# Substitutions in a nanobody against RsfS

The target was RsfS, a ribosomal silencing factor from Actinomycetota. The site combined a face of its β-sheet with nearby helical segments and loops, a largely hydrophobic surface with some acidic residues. Every structure and outcome here was computed, so experiments might tell a different story.

Target sequence: MEAQEIVEIAAQAAAEKLATDISIIDVSSIFVITDYFMICSGQTGRQVQTIAENIEDKLRELKVRKIGLEGDKEKSWILLDFGAVIVHIFTQEQRNFYQLEKLWSDAPRRTWETG

Starting nanobody: QVQLQESGGGLVQAGGSLRLSCAASGGTFRYYNMAWFRQAPGKAREFAAGIGSANGRTDYEDSVKGRFTISRDNAKNTMYLQMNSLKPEDTAVYYCAALRYYRPFPSHASEEYDYWGKGTQVTVSS

This is the structural model for those sequences.
């Protein structure tokens, strides 16, 4: 499955669980292994976890398995590693604190809209 | 993809100061969260200080907080550790390390770091 298809399925799965500010960043010109970051927000650690679970479930149904999973105890941040696609799910507070998008400010990006 | 080289270690009396530098090559330094680890004789390598690339956030191990200051200069591809009020317990080999590029902040877990310098010895005499 192409990296663009993976990231779009992840974005749709995040939107289904009411993730906000879903951003897709094309880093393929910067890094060899990873093509896309997806970054999104939930209101609570519970919602962050629910978003992550739905992303993983939708991709697993399509035979795309995660390579890694990371997160903090408060669930204020979860990372899903799919190789070519890395997904970050933050509470809004932690997203504002880390400003991860600023790190990739010179990369093409788009906001995911579900219509 | 990034090569790291420490400098600035040496022998210093207790209460003294040293400034460590970590020079990076390979062109992607600005994308990495960075850290200093240290390893005292007979001990495991442990986190000392970390600095984020995006927000410049710093994090310190409790025993160095207030005495050590981590900083970075992305234009020079260099990270620094200013060590003041040095104690004999600060004696260690100090390593600079670059975190996996997709991690949002410095990690205390050494296994999350993909690139390491060779280390520089810091010895604090009493």
């Amino acid at each position: 499955m192409e990296a663009q298809e993976i990231v779009e399925i992840a974005a749709q799965a995040a939107a289904e669980k009411l993730a906000t500010d879903i951003s897709i960043i094309d880093v393929s010109s910067i890094f060899v292994i990873t093509d896309y970051f997806m970054i999104c927000s939930g209101q609570t650690g519970r919602q962050v976890q629910t978003i992550a679970e739905n992303i993983e479930d939708k991709l697993r149904e399509l035979k795309v398995r995660k390579i890694g999973l990371e997160g903090d105890k408060e669930k204020s941040w979860i990372l899903l590693d799919f190789g070519a696609v890395i997904v970050h799910i933050f509470t809004q507070e932690q997203r504002n604190f880390y400003q991860l998008e600023k790190l990739w400010s010179d990369a093409p990006r788009r906001t995911w809209e579900t219509g | 993809q990034v090569q790291l080289q420490e400098s600035g270690g040496g022998l210093v009396q207790a209460g003294g100061s040293l400034r460590l530098s970590c020079a990076a090559s390979g062109g992607t330094f600005r994308y990495y969260n960075m850290a200093w680890f240290r390893q005292a004789p007979g001990k495991a390598r442990e986190f000392a200080a970390g600095i984020g690339s995006a927000n410049g956030r710093t994090d310190y191990e409790d025993s160095v907080k207030g005495r050590f200051t981590i900083s970075r200069d992305n234009a020079k591809n260099t990270m620094y550790l200013q060590m003041n009020s040095l104690k004999p317990e600060d004696t260690a080999v100090y390593y600079c390390a670059a975190l996996r590029y997709y991690r949002p902040f410095p990690s205390h877990a050494s296994e999350e770091y993909d690139y390491w310098g060779k280390g520089t010895q810091v010895t604090v005499s009493s």

Residues are numbered sequentially along each chain, not by an antibody scheme. Initially, the binder's CDR1 lay against the target's I30, F31, L103 and W104, CDR2 met F97, Y98 and L103, and CDR3 reached across the sheet. Each round was compared with the working design, the best so far.

## Round 1: position 55

The first substitution was N to Y at position 55, in CDR2. Modelled with the target, the variant seemed a weaker binder and was dropped. The asparagine had hydrogen-bonded to the target's F97 backbone and rested against Y98. The variant could not be placed reliably, but a bulky ring may have been unable to keep that bond.

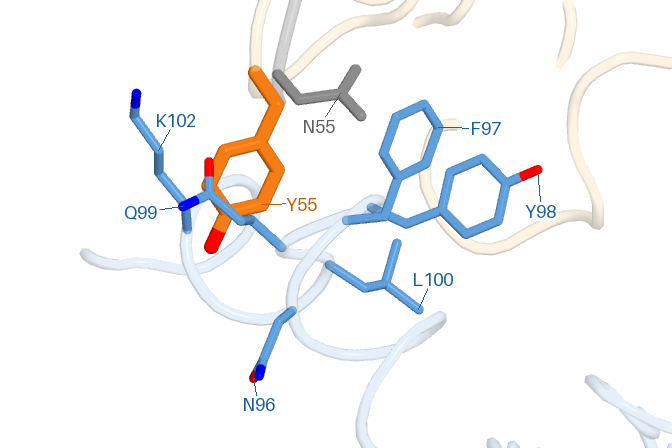
N to Y at position 55, overlaid on the earlier pose near the target's F97, Y98 and Q99, with the old side chain gray, the new one orange and target residues blue. In every panel, a dashed line is a polar contact in that particular model; the description keeps to bonds found in a majority of the models.

## Round 2: position 55

N to Q at position 55 was predicted to be unfavorable and was set aside. Glutamine kept the amide but added a methylene, and again no dependable pose emerged. The bond to the target's backbone probably depended on asparagine's short reach.

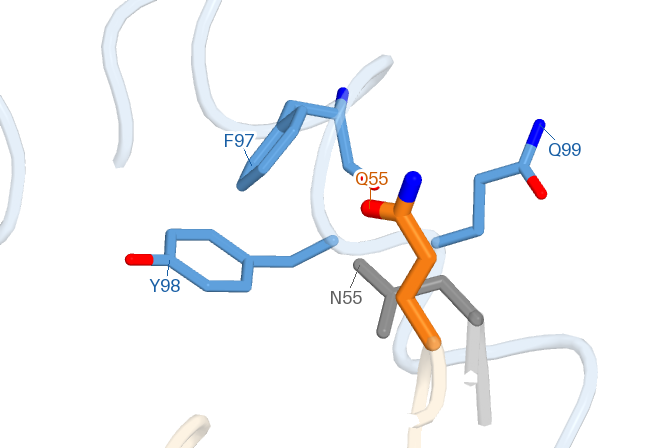
N to Q at position 55, with the target's F97, Y98 and Q99.

## Round 3: position 105

For F to L at position 105, in CDR3, the computed verdict was an impaired binder, so phenylalanine stayed. Its ring had lain against the target's W77 and Y98. The variant's placement was uncertain, but those aromatic neighbors plausibly suited a flat ring better than a branched chain.

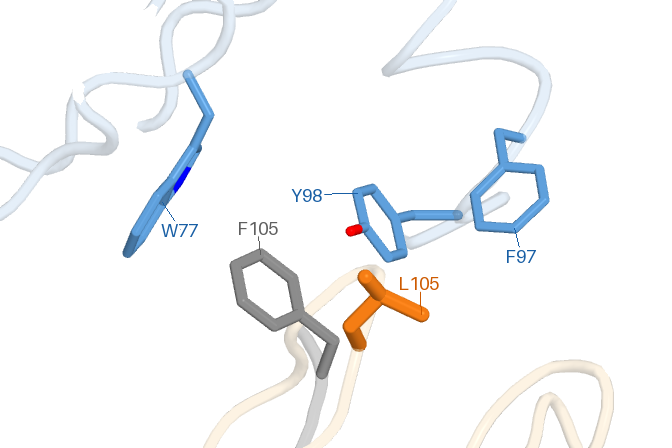
F to L at position 105, overlaid on the earlier pose beside the target's W77 and Y98.

## Round 4: positions 30, 54 and 105

This round combined R to K at position 30, A to L at position 54 and F to W at position 105. The modelled variant appeared to bind more weakly and was discarded. The original residues had supplied, respectively, a salt bridge to the target's D106, contact with L103, and contact with W77 and Y98. Larger side chains may have crowded the site, but with no reliable pose or separate tests, the cause remained open.

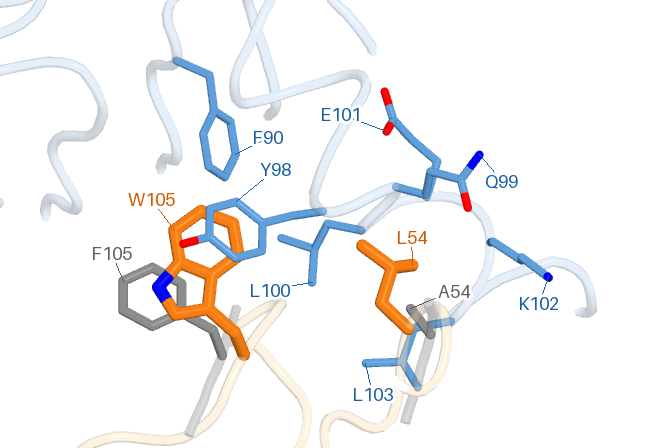
A to L at position 54 and F to W at position 105, overlaid on the earlier pose near the target's F90, Y98 and L103.

## Round 5: position 31

Y to E at position 31, in CDR1, was unfavorable in the prediction and was not kept. The tyrosine had nestled among the target's I30, F31, L103 and W104. No trustworthy pose was found for glutamate, whose charge was probably ill suited to a greasy patch near the target's acidic D106.

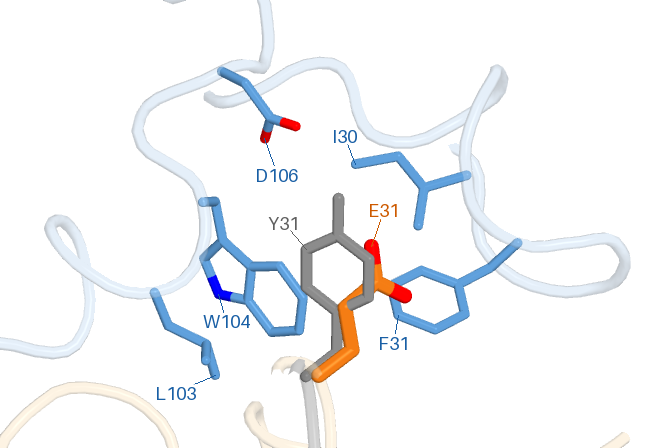
E in place of Y at position 31, overlaid on the earlier pose among the target's I30, F31, L103, W104 and D106.

## Round 6: position 52

G to M at position 52, in CDR2, was judged an improved binder by the computation and became the working design. Glycine had made no consistent contact, whereas methionine reached the target's Y98, probably filling empty space with a flexible, nonpolar chain. The binder's A54 also gained contact with the target's Q99, while Y31 lost the target's F31 and N55 stopped resting against Y98.

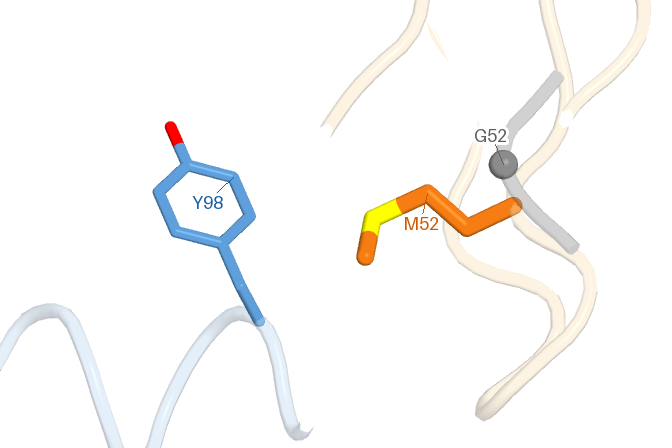
G to M at position 52, beside the target's Y98.

## Round 7: positions 105, 107 and 112

The CDR3 substitutions were F to Y at position 105, S to V at position 107 and E to K at position 112. In the modelled complex the variant seemed a stronger binder, and all three were carried forward.

Y105 kept the contact with the target's W77, gave up Y98, and lay against and hydrogen-bonded to E70. K112 made no lasting contact, but it replaced a negative charge close to that same glutamate. Position 107 had no regular partner before or after. The new bond and the relief of repulsion were both plausible contributors, though neither was isolated.

The pose also shifted. The binder's Y31, M52 and N55 gained the target's F31, F97 and Q99, respectively, while CDR1 lost its links to I30 and D106.

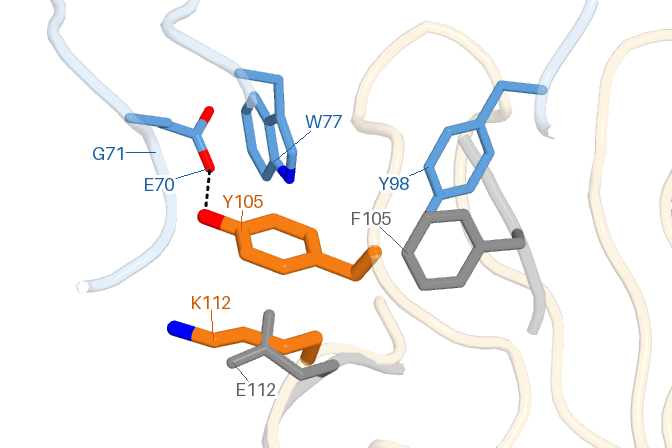
F to Y at position 105 and E to K at position 112, with the old binder overlaid on the new pose near the target's E70, W77 and Y98.

## Round 8: position 105

Y to R at position 105 was predicted to be strongly unfavorable, and tyrosine stayed. Arginine might have paired with the target's E70, yet it only grazed D72, abandoning both E70 and W77. The pose moved, restoring CDR1 contacts with the target's I30 and D106 but costing CDR2 contacts with F97 and Q99. Like the leucine result, this suggested a need for an aromatic ring.

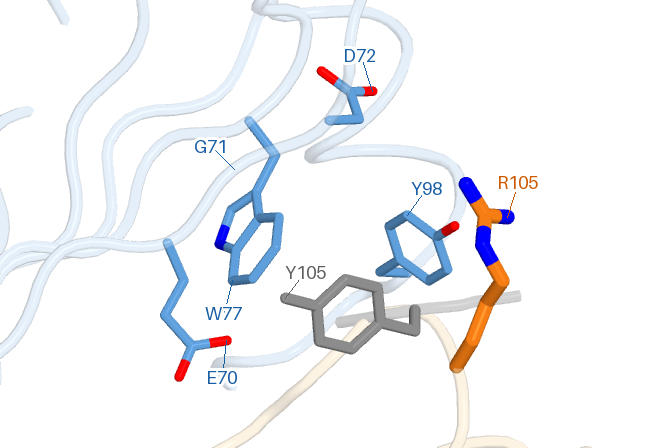
Y to R at position 105, with the target's E70, D72 and W77.

## Round 9: position 52

For M to T at position 52, the computed verdict was a severely impaired binder, and methionine was retained. It had been spanning the target's F97 and Y98. The variant had no credible pose, but short, branched, polar threonine was probably a poor fit against those rings.

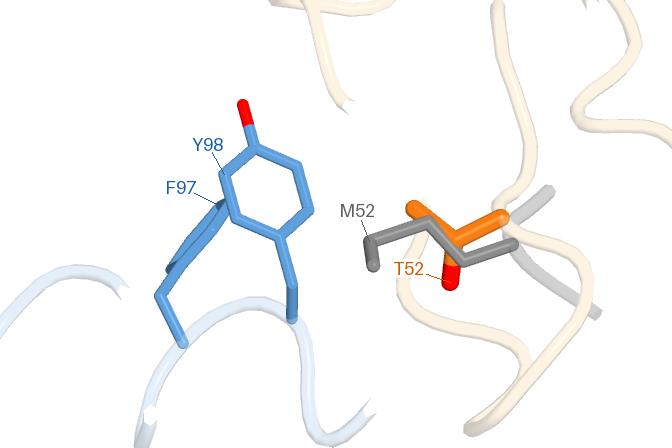
M to T at position 52, beside the target's F97 and Y98.

## Round 10: position 101

With Y to A at position 101, in CDR3, the modelled variant appeared a much stronger binder and became the working design. The tyrosine had by then been touching the target's L100, L103 and W104, with hydrogen bonds to W104 and the L100 backbone. Alanine touched only L103.

However, the binder's Y102 now reached the target's W104, and N55 and R57 gained hydrogen bonds to the backbone at Y98 and F97, although P104 lost a backbone bond to W77. Despite its own contacts, the large ring may have kept neighboring residues from settling.

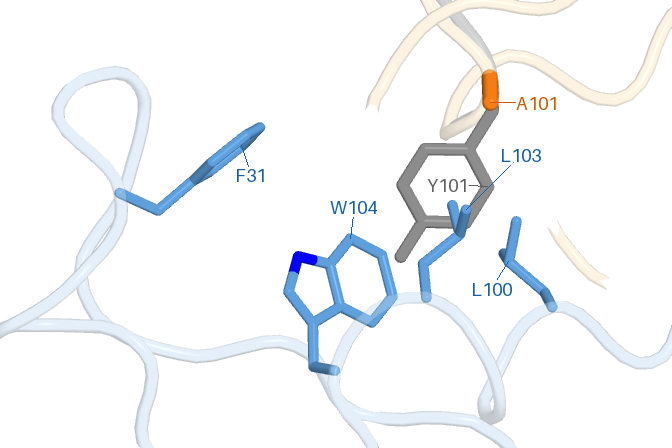
Y to A at position 101, with the target's L100, L103 and W104.

## Round 11: position 103

R to Y at position 103, in CDR3, had essentially no predicted effect, so arginine stayed. A salt bridge to the target's E70 gave way to ring contacts with E70 and L79. The binder's Y31 and P104 also picked up hydrogen bonds to the target's I30 and W77. These gains apparently offset the lost charge pair.

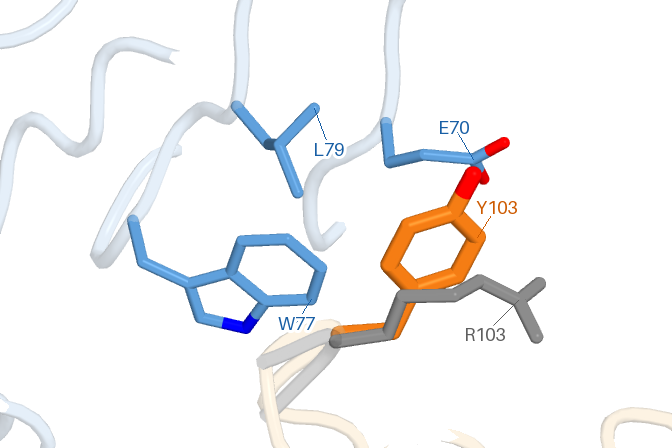
R to Y at position 103, with the target's E70, W77 and L79.

## Round 12: positions 54, 55 and 101

This round joined A to P at position 54, N to H at position 55 and A to F at position 101. The computation judged it a greatly impaired binder, and it was dropped. Proline added contacts with the target's Q99 and K102. Histidine kept the hydrogen bond to the F97 backbone but lost those to Y98 and Q99. Phenylalanine reached the target's L100 and W104, while the binder's Y102 lost W104. Renewed crowding and lost hydrogen bonds both fitted earlier rounds, but could not be separated.

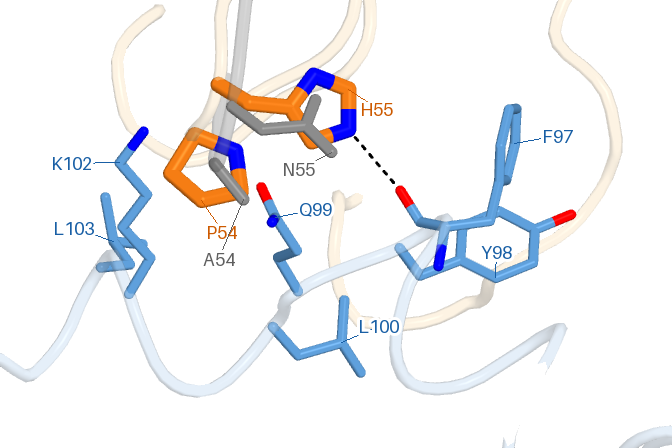
A to P at position 54 and N to H at position 55, along the target's F97 to L103.

## Round 13: positions 102, 103 and 104

The substitutions were Y to F at position 102, R to K at position 103 and P to V at position 104. Modelled with the target, the variant seemed a far weaker binder and was discarded. Phenylalanine traded the target's I33 for L79, lysine kept the E70 salt bridge, and valine traded H88 for L100. The binder's R30 lost a hydrogen bond to the target's L103 backbone. These modest changes did not explain so large a drop, though proline may have been bracing the loop.

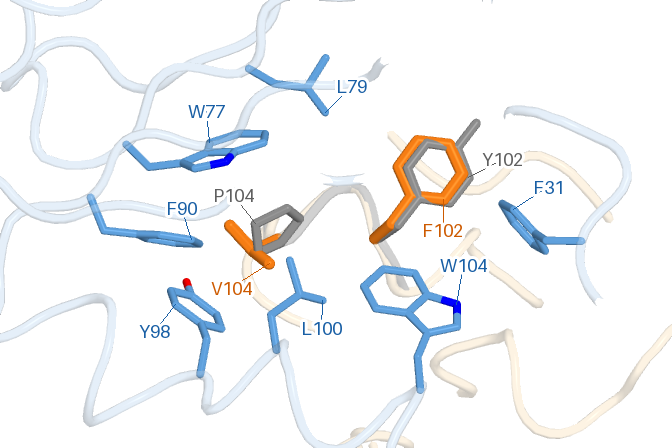
Y to F at position 102 and P to V at position 104, near the target's F31, W77, L79 and L100.

## Round 14: position 57

R to I at position 57, in CDR2, was predicted to be neutral and was not adopted. Isoleucine still leaned on the target's F97 but could not hydrogen-bond to its backbone. Nonpolar contact seemed to suffice here.

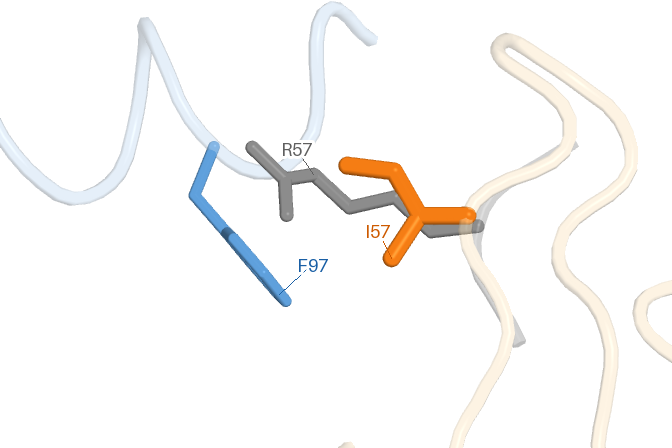
R to I at position 57, beside the target's F97.

## Round 15: positions 52, 103 and 104

For M to I at position 52, R to D at position 103 and P to V at position 104 together, the computed verdict was a badly impaired binder. None was kept. Isoleucine preserved contact with the target's F97 and Y98, but aspartate put a negative charge beside E70, and valine again exchanged H88 for L100. The binder's Y102 gained the target's L100 but lost its backbone bond to H88. Repulsion was a likely contributor, though it was not tested alone.

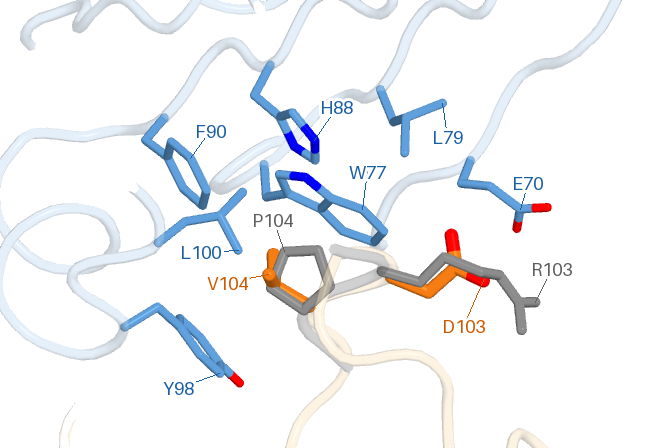
R to D at position 103 and P to V at position 104, near the target's E70, H88 and L100.

## Round 16: positions 31, 53 and 104

This round combined Y to F at position 31, S to T at position 53 and P to E at position 104. The modelled variant appeared to bind much more weakly and was set aside. The new phenylalanine added contact with the target's L103, which threonine, like serine, merely brushed. Glutamate lost the target's H88 and sat among W77, F90, Y98 and L100, plausibly a costly place for a charge. The binder's N55 also lost its bond to the target's Y98 backbone, and A101 lost L103. No single substitution could be blamed.

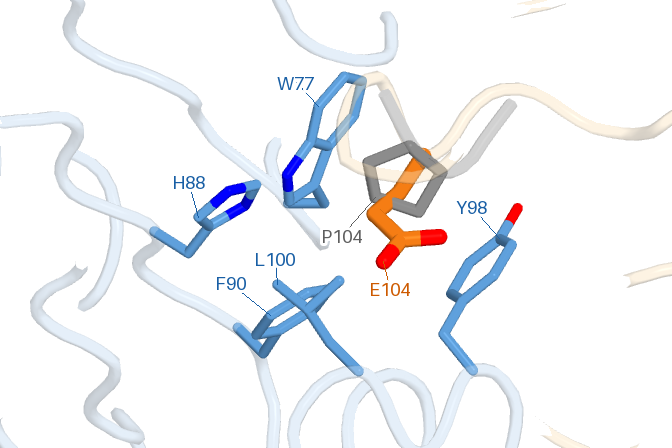
P to E at position 104, among the target's W77, H88, F90, Y98 and L100.

## The resulting design

The best design came from round 10 and carried M52, A101, Y105, V107 and K112. It had a confidently modelled interface and was predicted to bind far better than the starting nanobody.

Final sequence: QVQLQESGGGLVQAGGSLRLSCAASGGTFRYYNMAWFRQAPGKAREFAAGIMSANGRTDYEDSVKGRFTISRDNAKNTMYLQMNSLKPEDTAVYYCAALRAYRPYPVHASEKYDYWGKGTQVTVSS

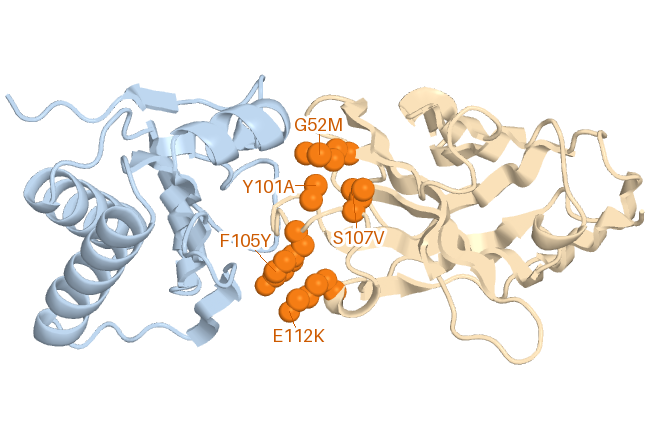
The final complex, with the target pale blue, the binder pale orange and side chains that differ from the start as orange spheres.

## What the predictions favored

In CDR3, the predictions favored a small residue at position 101, apparently letting Y102 fill the hydrophobic patch around the target's F31, F37 and W104. Position 105 suited tyrosine, with its ring against the target's W77 and its hydroxyl toward E70. Position 103 accepted arginine or tyrosine. Proline looked safest at position 104, although it was only ever replaced alongside other substitutions.

In CDR2, they favored long, nonpolar methionine at position 52 against the target's F97 and Y98, and compact asparagine at position 55 to hydrogen-bond with that stretch of backbone. Position 57 tolerated arginine or isoleucine. In CDR1, an aromatic residue at position 31 suited the target's F31 and W104.

They argued against bulk at positions 55 and 101, threonine at 52, nonaromatic residues at 105 and, more tentatively, negative charge in the hydrophobic patches or beside the target's E70.